# Substitutions in a minibinder for a DUF1905 protein

The target is a DUF1905 domain-containing protein from Actinomycetota.

Target sequence: MDRYTVTAEVWLHPGEAGWHFVTLPSQVADQVRARNEGSGKPFGSVPARIELGGSAWSTSLFPDSKRDTYLVPIKAQVRGREGIEDGDEVTLTIVLR

Starting binder sequence: QNKEALEELVDIFADVLTAFLTGDDNYEELKKQAEKELDKVKNLAERFKEKFKEAIKELGVDKSKEYLEILEELLDAIDDD

Backbone model:
């Protein structure tokens, strides 16, 4: 499976220049990790296309090895177009590449 | 093979950033490893290697802006190609 829909809260790391993330739920993160297991890189970044609202863009999922999950970076251009701020709940679709 | 270099750079920067944001106990070792991995990136000009190493050293020392801008530029390059 290479297409996952997630509803999660957008968060901002305090004290840094405005990077916002969505953390994948563990079930989705496990599926993403399992799908990439054959790449020889179980916790490396994962190329993906993200769909959110009217926006779509290519990025990489950031591995969070400590929590066995991935972070989805939400770049400033998308946040501006979609009106996304820290604390908002968003629904996004992740298409693995 | 510029796509391979871009993905390698994203891997390096994303791993260190995530370790920083999540309080990973291996954070300082990951920074050292990242500098070594930068030396191995093919077709990366020396001025960029020096710039990227400096950004890695300064992450978490009140100078994270350059690191984050570099990573954003790398991700934008992946997005357009």
């Amino acid at each position: 499976m290479d297409r996952y829909t997630v509803t999660a809260e957008v968060w901002l790391h305090p004290g840094e220049a405005g990077w916002h993330f969505v953390t994948l739920p563990s079930q989705v993160a496990d599926q993403v990790r399992a799908r990439n297991e054959g790449s020889g890189k179980p916790f490396g970044s994962v190329p993906a296309r993200i769909e959110l609202g009217g926006s779509a863009w290519s990025t990489s999922l950031f591995p969070d090895s400590k929590r066995d999950t991935y972070l989805v970076p939400i770049k400033a251009q998308v946040r501006g177009r979609e009106g996304i701020e820290d604390g908002d709940e968003v629904t996004l679709t992740i298409v693995l590449r | 093979q510029n796509k391979e270099a871009l993905e390698e750079l994203v891997d390096i920067f994303a791993d260190v950033l995530t370790a920083f944001l999540t309080g990973d106990d291996n954070y300082e070792e990951l920074k050292k490893q990242a500098e070594k991995e930068l030396d191995k990136v093919k077709n990366l000009a020396e001025r960029f290697k020096e710039k990227f190493k400096e950004a890695i050293k300064e992450l978490g020392v009140d100078k994270s802006k350059e690191y984050l801008e570099i990573l954003e530029e790398l991700l934008d390059a992946i997005d357009d190609d």

All structures and binding outcomes here are computational predictions, and none has been measured.

## Candidate 1: p.Asp11Thr + p.Asp15Trp + p.Asp79Glu

Q: Is this trio positive, negative or null for predicted affinity?

A: Negative, most likely, so the starting design remains the current lead. Binder Asp11 originally forms a salt bridge with target Lys41, binder Asp79 pairs with target Arg49 and Lys75, and binder Asp15 grazes the surface. The variant cannot be placed reliably. Removing one bridging charge and lengthening the other side chain may disturb the pairing, though the bulky tryptophan could also contribute.

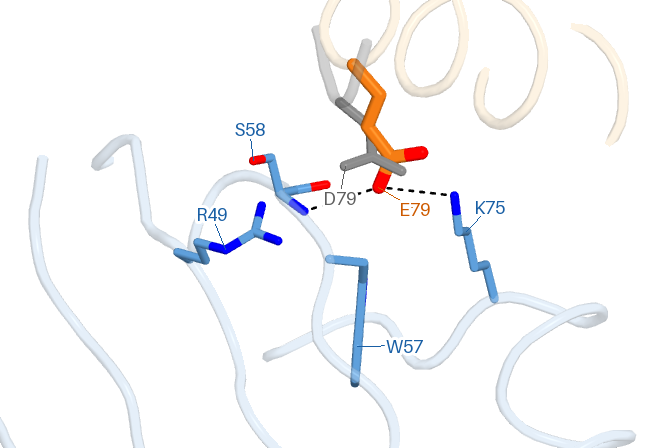
Binder p.Asp79Glu beside target Arg49, Trp57, Ser58 and Lys75, with the old side chain gray, the new one orange and target residues blue. Dashes in these pictures mark polar contacts in a single prediction; some don't hold up in repeat predictions, and the text doesn't count them.

## Candidate 2: p.Thr18Val

Q: Is p.Thr18Val likely to reinforce the interaction?

A: Yes, a large gain is predicted, and this becomes the current lead. In the binder's first helix, threonine rests against target Pro63 and Asp64, whereas valine meets target Phe62, Asp64 and Leu71. Swapping a hydroxyl for a methyl keeps the branched shape and probably suits this greasy patch better. The gain comes even though binder Asp11 loses its salt bridge to target Lys41.

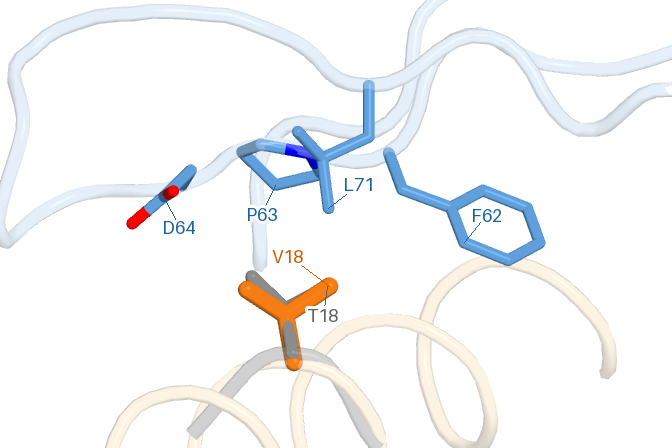
Binder p.Thr18Val with target Phe62, Pro63, Asp64 and Leu71.

## Candidate 3: p.Asp11Glu

Q: Does p.Asp11Glu make the binder bind better?

A: No, it is predicted to bind worse, and aspartate stays. In the current lead, binder Asp11 hydrogen-bonds to the backbone of target Phe43, Gly44 and Ser45, and to that serine's side chain. Glutamate still touches the serine but makes none of these bonds. The charge is unchanged, so the extra methylene probably pushes the carboxylate out of register with the loop.

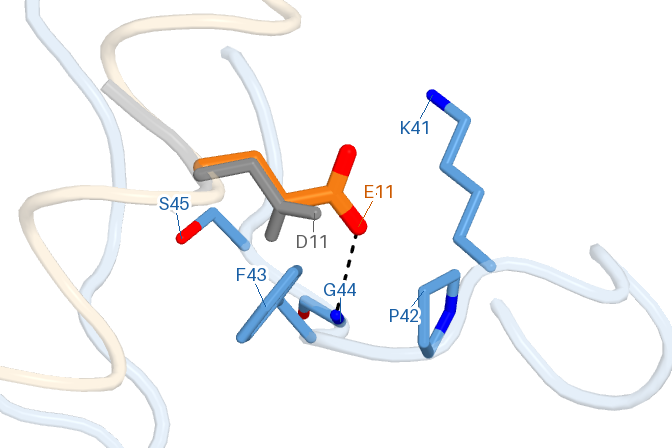
Binder p.Asp11Glu beside target residues Lys41 through Ser45.

## Candidate 4: p.Val10Ile + p.Asp15Lys + p.Ala34Asp

Q: How does this combination rate for affinity: positive, negative or null?

A: Strongly negative, by prediction, so it is dropped. Beforehand, binder Asp15 leans on target Phe43, binder Ala34 skims that ring, and binder Val10 brushes target Ser45, Ser60 and Phe62. No dependable complex emerges afterward. New charges around the exposed ring may be unwelcome, but the three effects cannot be separated.

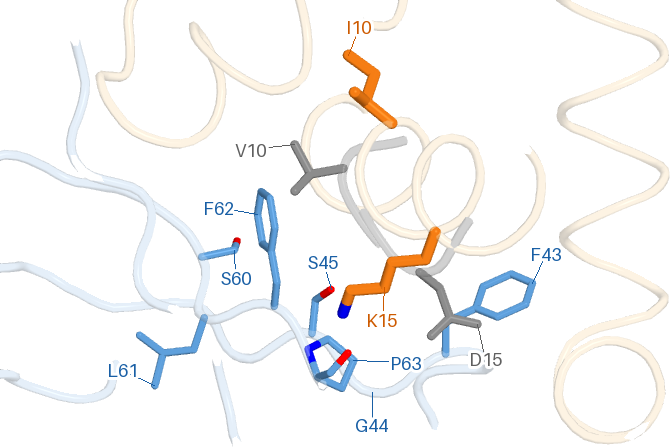
Binder p.Asp15Lys + p.Val10Ile overlaid on the earlier pose, near target Phe43, Ser45, Ser60 and Phe62.

## Candidate 5: p.Leu21Phe + p.Ser64Ala + p.Ile78Leu

Q: Are these substitutions likely to strengthen the interaction?

A: No, they are predicted to undermine it badly. In the current lead, which stands, binder Leu21 nestles against target His13 and Phe21, binder Ile78 meets target Ser58, and binder Ser64 has no consistent partner. The new arrangement is uncertain. Both contacting positions stay hydrophobic, so shape may be the problem.

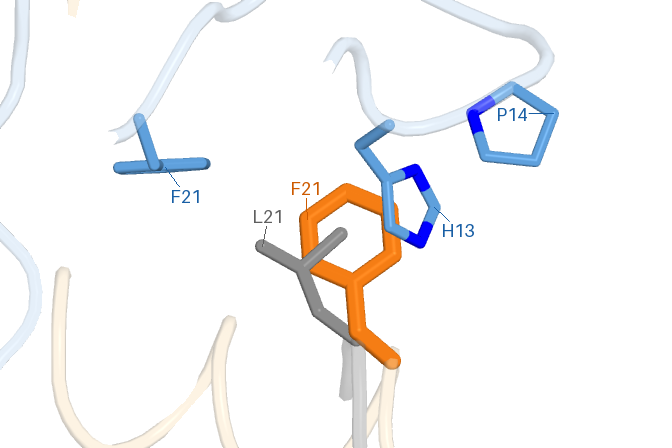
Binder p.Leu21Phe superimposed on the earlier pose, with target His13, Pro14 and Phe21.

## Candidate 6: p.Leu68Phe

Q: Does p.Leu68Phe improve binding?

A: No, predicted binding stays about the same, and leucine is kept. From the binder's fourth helix, either side chain lies against target Ala17 and Trp19, while other contacts are both gained and lost. This spot apparently accepts a larger hydrophobic group without rewarding it.

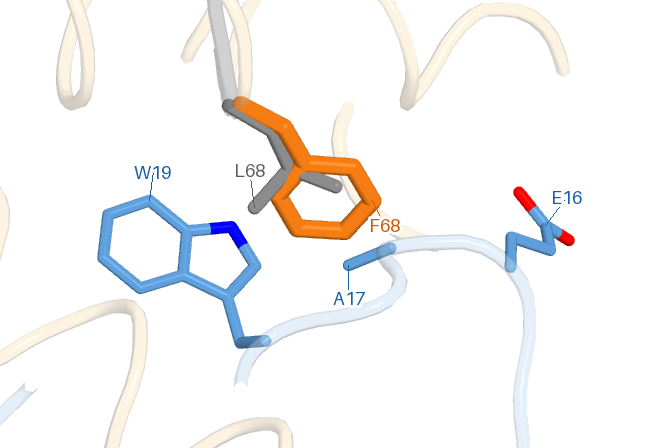
Binder p.Leu68Phe with target Glu16, Ala17 and Trp19.

## Candidate 7: p.Asp79Trp

Q: Is p.Asp79Trp positive, negative or null for affinity?

A: Strongly negative in the prediction, so aspartate remains. Near the binder's C-terminus, Asp79 forms salt bridges with target Arg49 and Lys75, touches target Trp57 and hydrogen-bonds to the backbone of target Ser58. The tryptophan variant has no trustworthy placement. A large neutral ring cannot replace those charge pairs and may crowd the site.

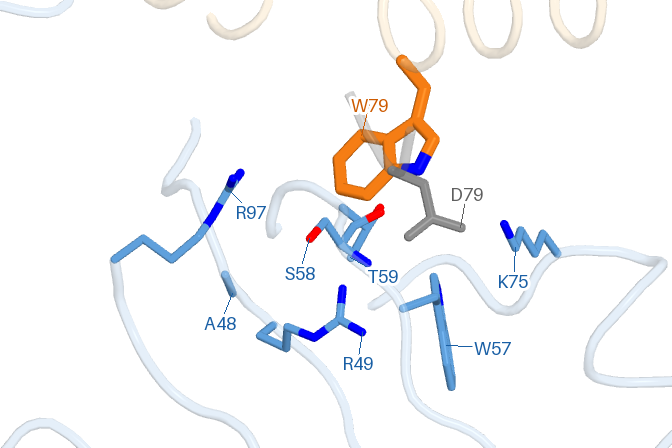
Binder p.Asp79Trp laid over the earlier pose, near target Arg49, Trp57, Ser58 and Lys75.

## Candidate 8: p.Ile78Val

Q: Is the interaction likely to be reinforced by p.Ile78Val?

A: No, it is expected to weaken greatly, and isoleucine stays. Binder Ile78, late in the fourth helix, sits against Ser58 on a target strand. Valine is just one carbon smaller, yet the binding mode becomes uncertain. Lost packing is plausible, although this contact hardly explains so large a drop.

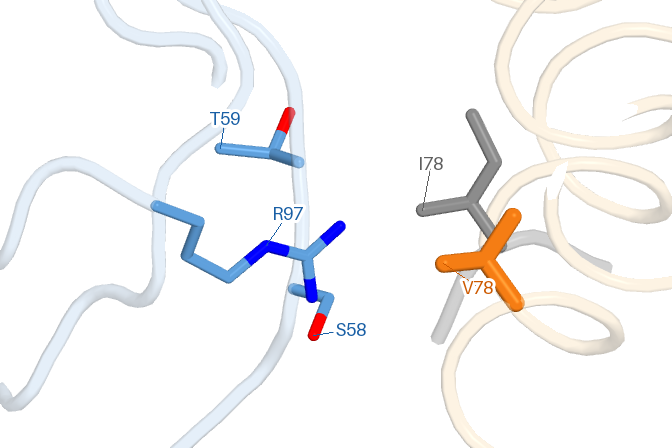
Binder p.Ile78Val with target Ser58, Thr59 and Arg97.

## Candidate 9: p.Ile12Tyr + p.Gln33Trp + p.Glu72Phe

Q: Do these aromatic side chains help the binder hold on?

A: No, modelled binding is far worse, and none is retained. Binder Ile12 originally contacts target Phe43, which binder Gln33 only grazes, while binder Glu72 skims target Trp19. Neighboring rings can stack, but only with room and suitable geometry. These may lack both, though there is no reliable structure to check.

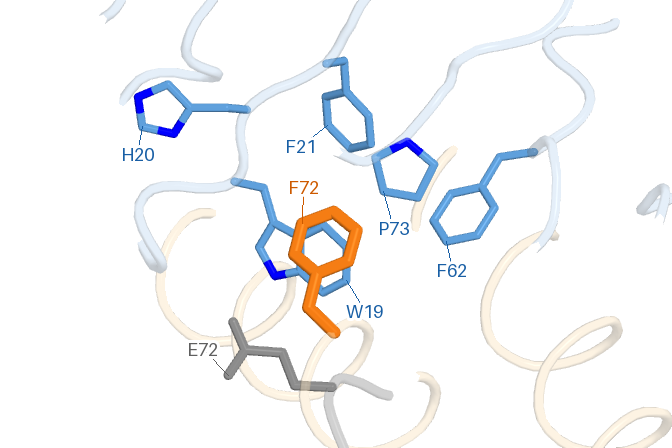
Binder p.Glu72Phe overlaid on the earlier pose, near target Trp19, His20, Phe21 and Phe62.

## Candidate 10: p.Phe20Leu + p.Ala34Gly + p.Leu71Ile

Q: Would you rate this set positive, negative or null for affinity?

A: Very negative, as computed, leaving the current lead unchanged. Binder Leu71 lies against target Trp19 and Phe62, while binder Phe20 and Ala34 have little or no target contact. The variant's contacts are unresolved. Isoleucine branches closer to the backbone and may fit those rings poorly, and glycine could loosen the second helix.

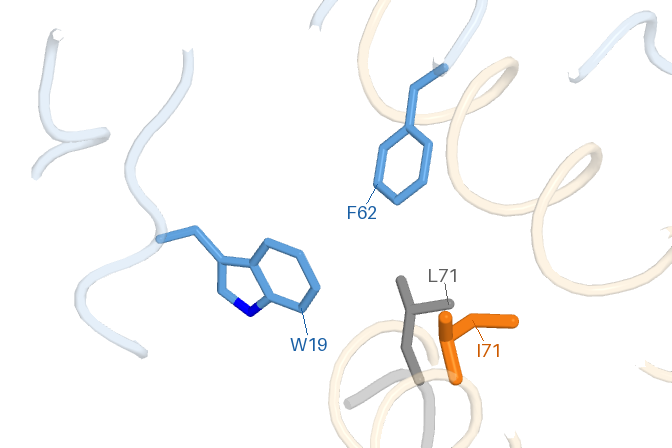
Binder p.Leu71Ile with target Trp19 and Phe62.

## Candidate 11: p.Ile12Leu + p.Ala14Ser + p.Phe20Leu

Q: Should we expect this trio to reinforce the interaction?

A: No, the prediction is much weaker binding, so it is set aside. Before the change, binder Ile12 meets target Phe43 and binder Ala14 meets target Phe62. Afterward, no clear placement emerges. Serine may put a hydroxyl on a nonpolar surface, and replacing binder Phe20, which lacks a steady target partner, could affect the binder's own fold.

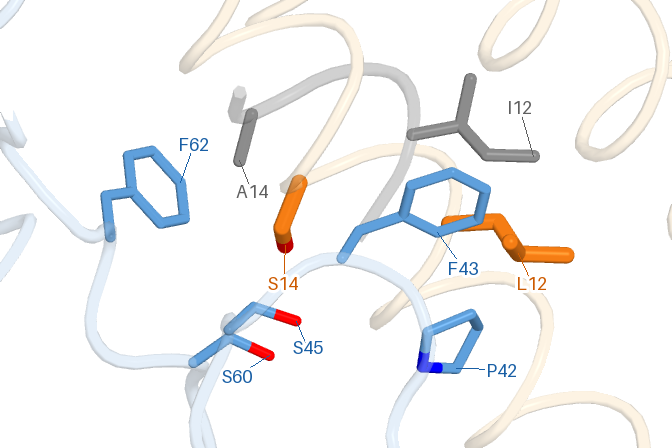
Binder p.Ala14Ser + p.Ile12Leu with target Phe43, Ser45, Ser60 and Phe62.

## Candidate 12: p.Phe20Thr + p.Gln33Glu + p.Asp79Asn

Q: Does this combination bind the target better?

A: No, it is predicted to bind far worse and is discarded. Of these binder positions, only Asp79 is closely engaged. Asparagine has a similar shape but lacks the charge that pairs with target Arg49 and Lys75. That is a plausible cause, though the accompanying substitutions and an uncertain complex leave it unproven.

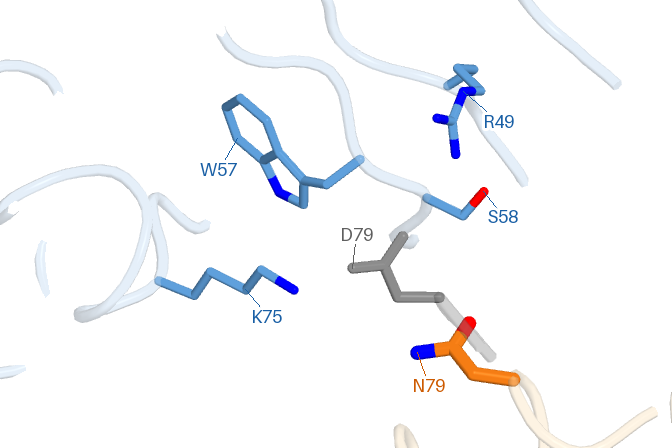
Binder p.Asp79Asn superimposed on the earlier pose, with target Arg49, Trp57, Ser58 and Lys75.

## Candidate 13: p.Ala14Arg + p.Leu21Met + p.Leu71Tyr

Q: Positive, negative or null: what do these do to affinity?

A: The predicted effect is sharply negative, and the current lead holds. Binder Ala14 and Leu71 both contact target Phe62, and binder Leu21 adjoins target His13 and Phe21. The variant cannot be positioned with confidence. Arginine and tyrosine may bring too much bulk and polarity to this aromatic surface.

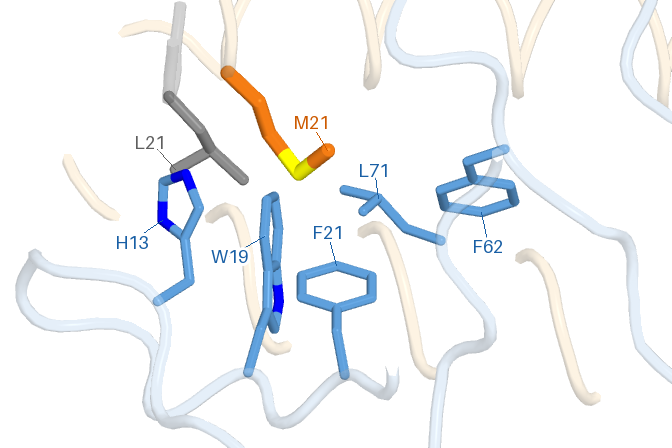
Binder p.Leu21Met with target His13, Trp19, Phe21, Phe62 and Leu71.

## Candidate 14: p.Val18Ala + p.Leu21Met + p.Leu71Lys

Q: Is the interface likely to be strengthened by this set?

A: No, predicted binding falls steeply, so the set is not kept. The binder shifts, and its Ala18 touches target Phe62 and Pro63 but loses valine's contacts with target Asp64 and Leu71. Binder Lys71 only brushes target Trp19 and Phe62, where leucine sits snugly. Binder Met21 keeps its neighbors, adding target Trp19 and a backbone hydrogen bond to target His13. The lost hydrophobic packing probably outweighs these additions.

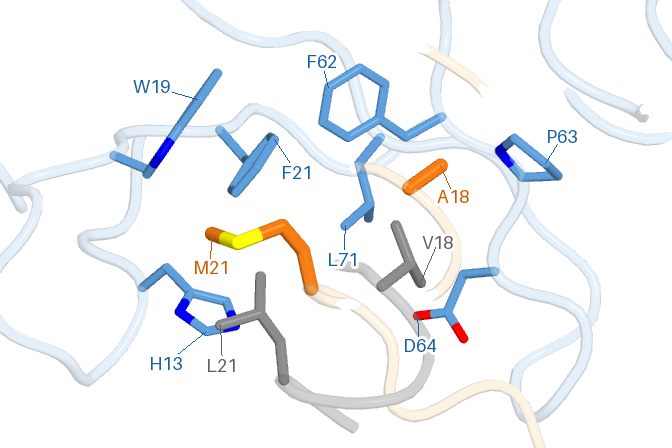
Binder p.Leu21Met + p.Val18Ala with target His13, Trp19, Phe21, Phe62, Asp64 and Leu71.

## Candidate 15: p.Asp79Ala

Q: Does binding go up with p.Asp79Ala?

A: No, computed binding is far worse, and aspartate is retained. Alanine merely grazes target Ser58 and Arg97, giving up the salt bridges to target Arg49 and Lys75 and the hydrogen bond to the strand backbone. Since both a small and a large neutral replacement fare badly, the carboxylate itself probably matters.

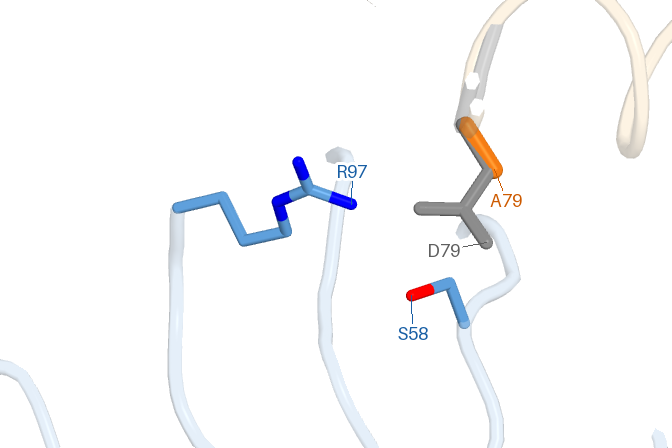
Binder p.Asp79Ala near target Ser58 and Arg97, with the old binder laid onto the new pose.

## Candidate 16: p.Asp24Glu + p.Leu75Tyr + p.Asp76Asn

Q: Is this group positive, negative or null for affinity?

A: Heavily negative, by prediction, so nothing carries forward. Binder Leu75 normally rests on target Trp19 and Phe62, binder Asp76 pairs with target Lys75, and binder Asp24 lightly touches target Lys66. The new contacts are uncertain, but tyrosine could crowd the rings, and asparagine cannot form the salt bridge.

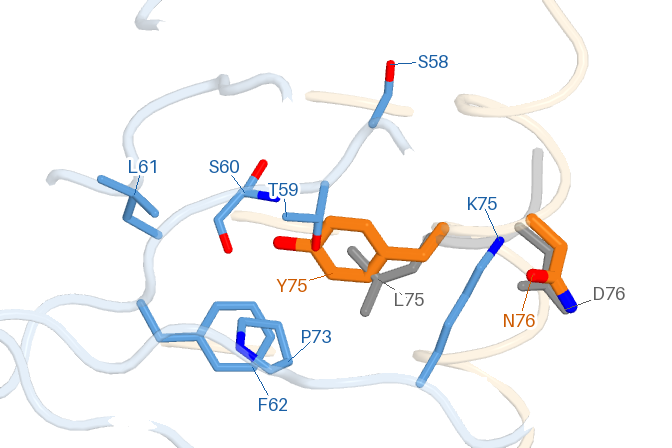
Binder p.Leu75Tyr + p.Asp76Asn overlaid on the earlier pose, near target Ser60, Phe62, Pro73 and Lys75.

## Candidate 17: p.Ile12Gln + p.Leu17Gln + p.Ala34Glu

Q: Are these polar substitutions likely to reinforce the interaction?

A: No, they are expected to undermine it severely, and the current lead stays. Binder Ile12 and, faintly, binder Ala34 contact target Phe43, while binder Leu17 skims target Phe62. No convincing complex results. Polar groups probably cover these rings poorly and may also disturb packing between the binder's helices.

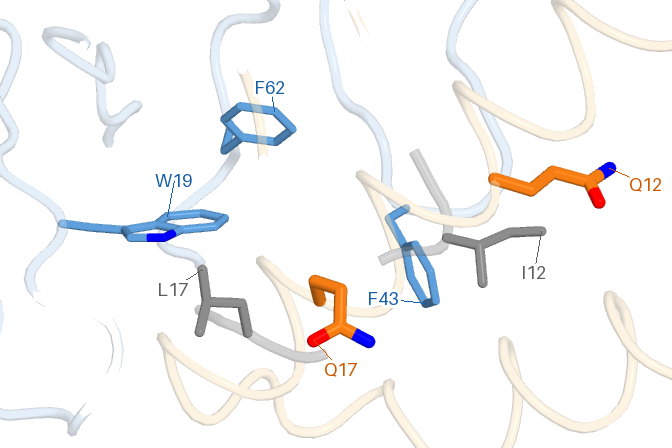
Binder p.Ile12Gln + p.Leu17Gln with target Trp19, Phe43 and Phe62.

## Candidate 18: p.Asp15Ala + p.Tyr27Leu + p.Leu30Phe

Q: Does this trio make the binder bind better?

A: Yes, predicted binding rises greatly, making this the current lead. In the second helix, binder Phe30 settles against target Phe43, which leucine scarcely reaches. Binder Ala15 keeps aspartate's contact with that ring without the charge, and binder position 27 has no steady target contact before or after. Binder Leu21 also gains a backbone hydrogen bond to target His13. A more hydrophobic setting for target Phe43 may explain the gain, but no substitution can be credited alone.

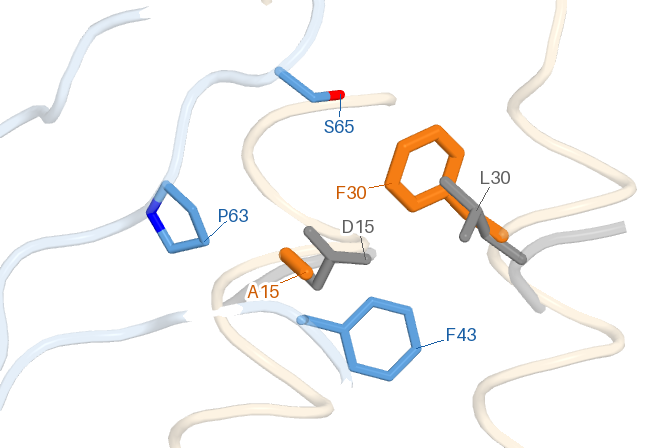
Binder p.Asp15Ala + p.Leu30Phe with target Phe43, Pro63 and Ser65.

## The resulting design: p.Asp15Ala + p.Thr18Val + p.Tyr27Leu + p.Leu30Phe

Candidate 18 is the best overall, with a confidently modelled interface and far better predicted binding than the start.

Final binder sequence: QNKEALEELVDIFAAVLVAFLTGDDNLEEFKKQAEKELDKVKNLAERFKEKFKEAIKELGVDKSKEYLEILEELLDAIDDD

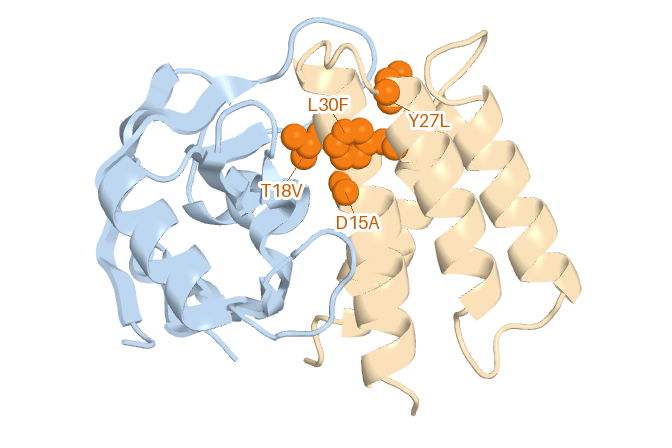
The whole final complex, with the target pale blue, the binder pale orange and side chains that differ from the start as orange spheres.

## What this target wants from a binder

The predictions favor closely fitted hydrophobic cover for the target's aromatic residues. Binder Ala14, Val18, Leu71 and Leu75 gather around target Phe62, with valine's advantage over threonine the one gain traced to a single substitution. Binder Leu21 covers target His13 and Phe21, and binder position 68 accepts leucine or phenylalanine beside target Trp19. Around target Phe43, the favored binder combination includes Ile12, Ala15 and Phe30.

They also favor two aspartates as anchors. Binder Asp11 hydrogen-bonds to the target loop from Phe43 to Ser45, where even glutamate does worse. Binder Asp79 engages target Lys75 and the backbone of target Ser58, plus target Arg49 in earlier designs. Next door, binder position 78 strongly prefers isoleucine to valine.

The predictions argue against lengthening binder Asp11, neutralizing binder Asp79 or shortening binder Ile78. Less certainly, since the evidence comes from combined substitutions, they discourage adding charge or polarity against the target's rings, or extra bulk around target Phe62.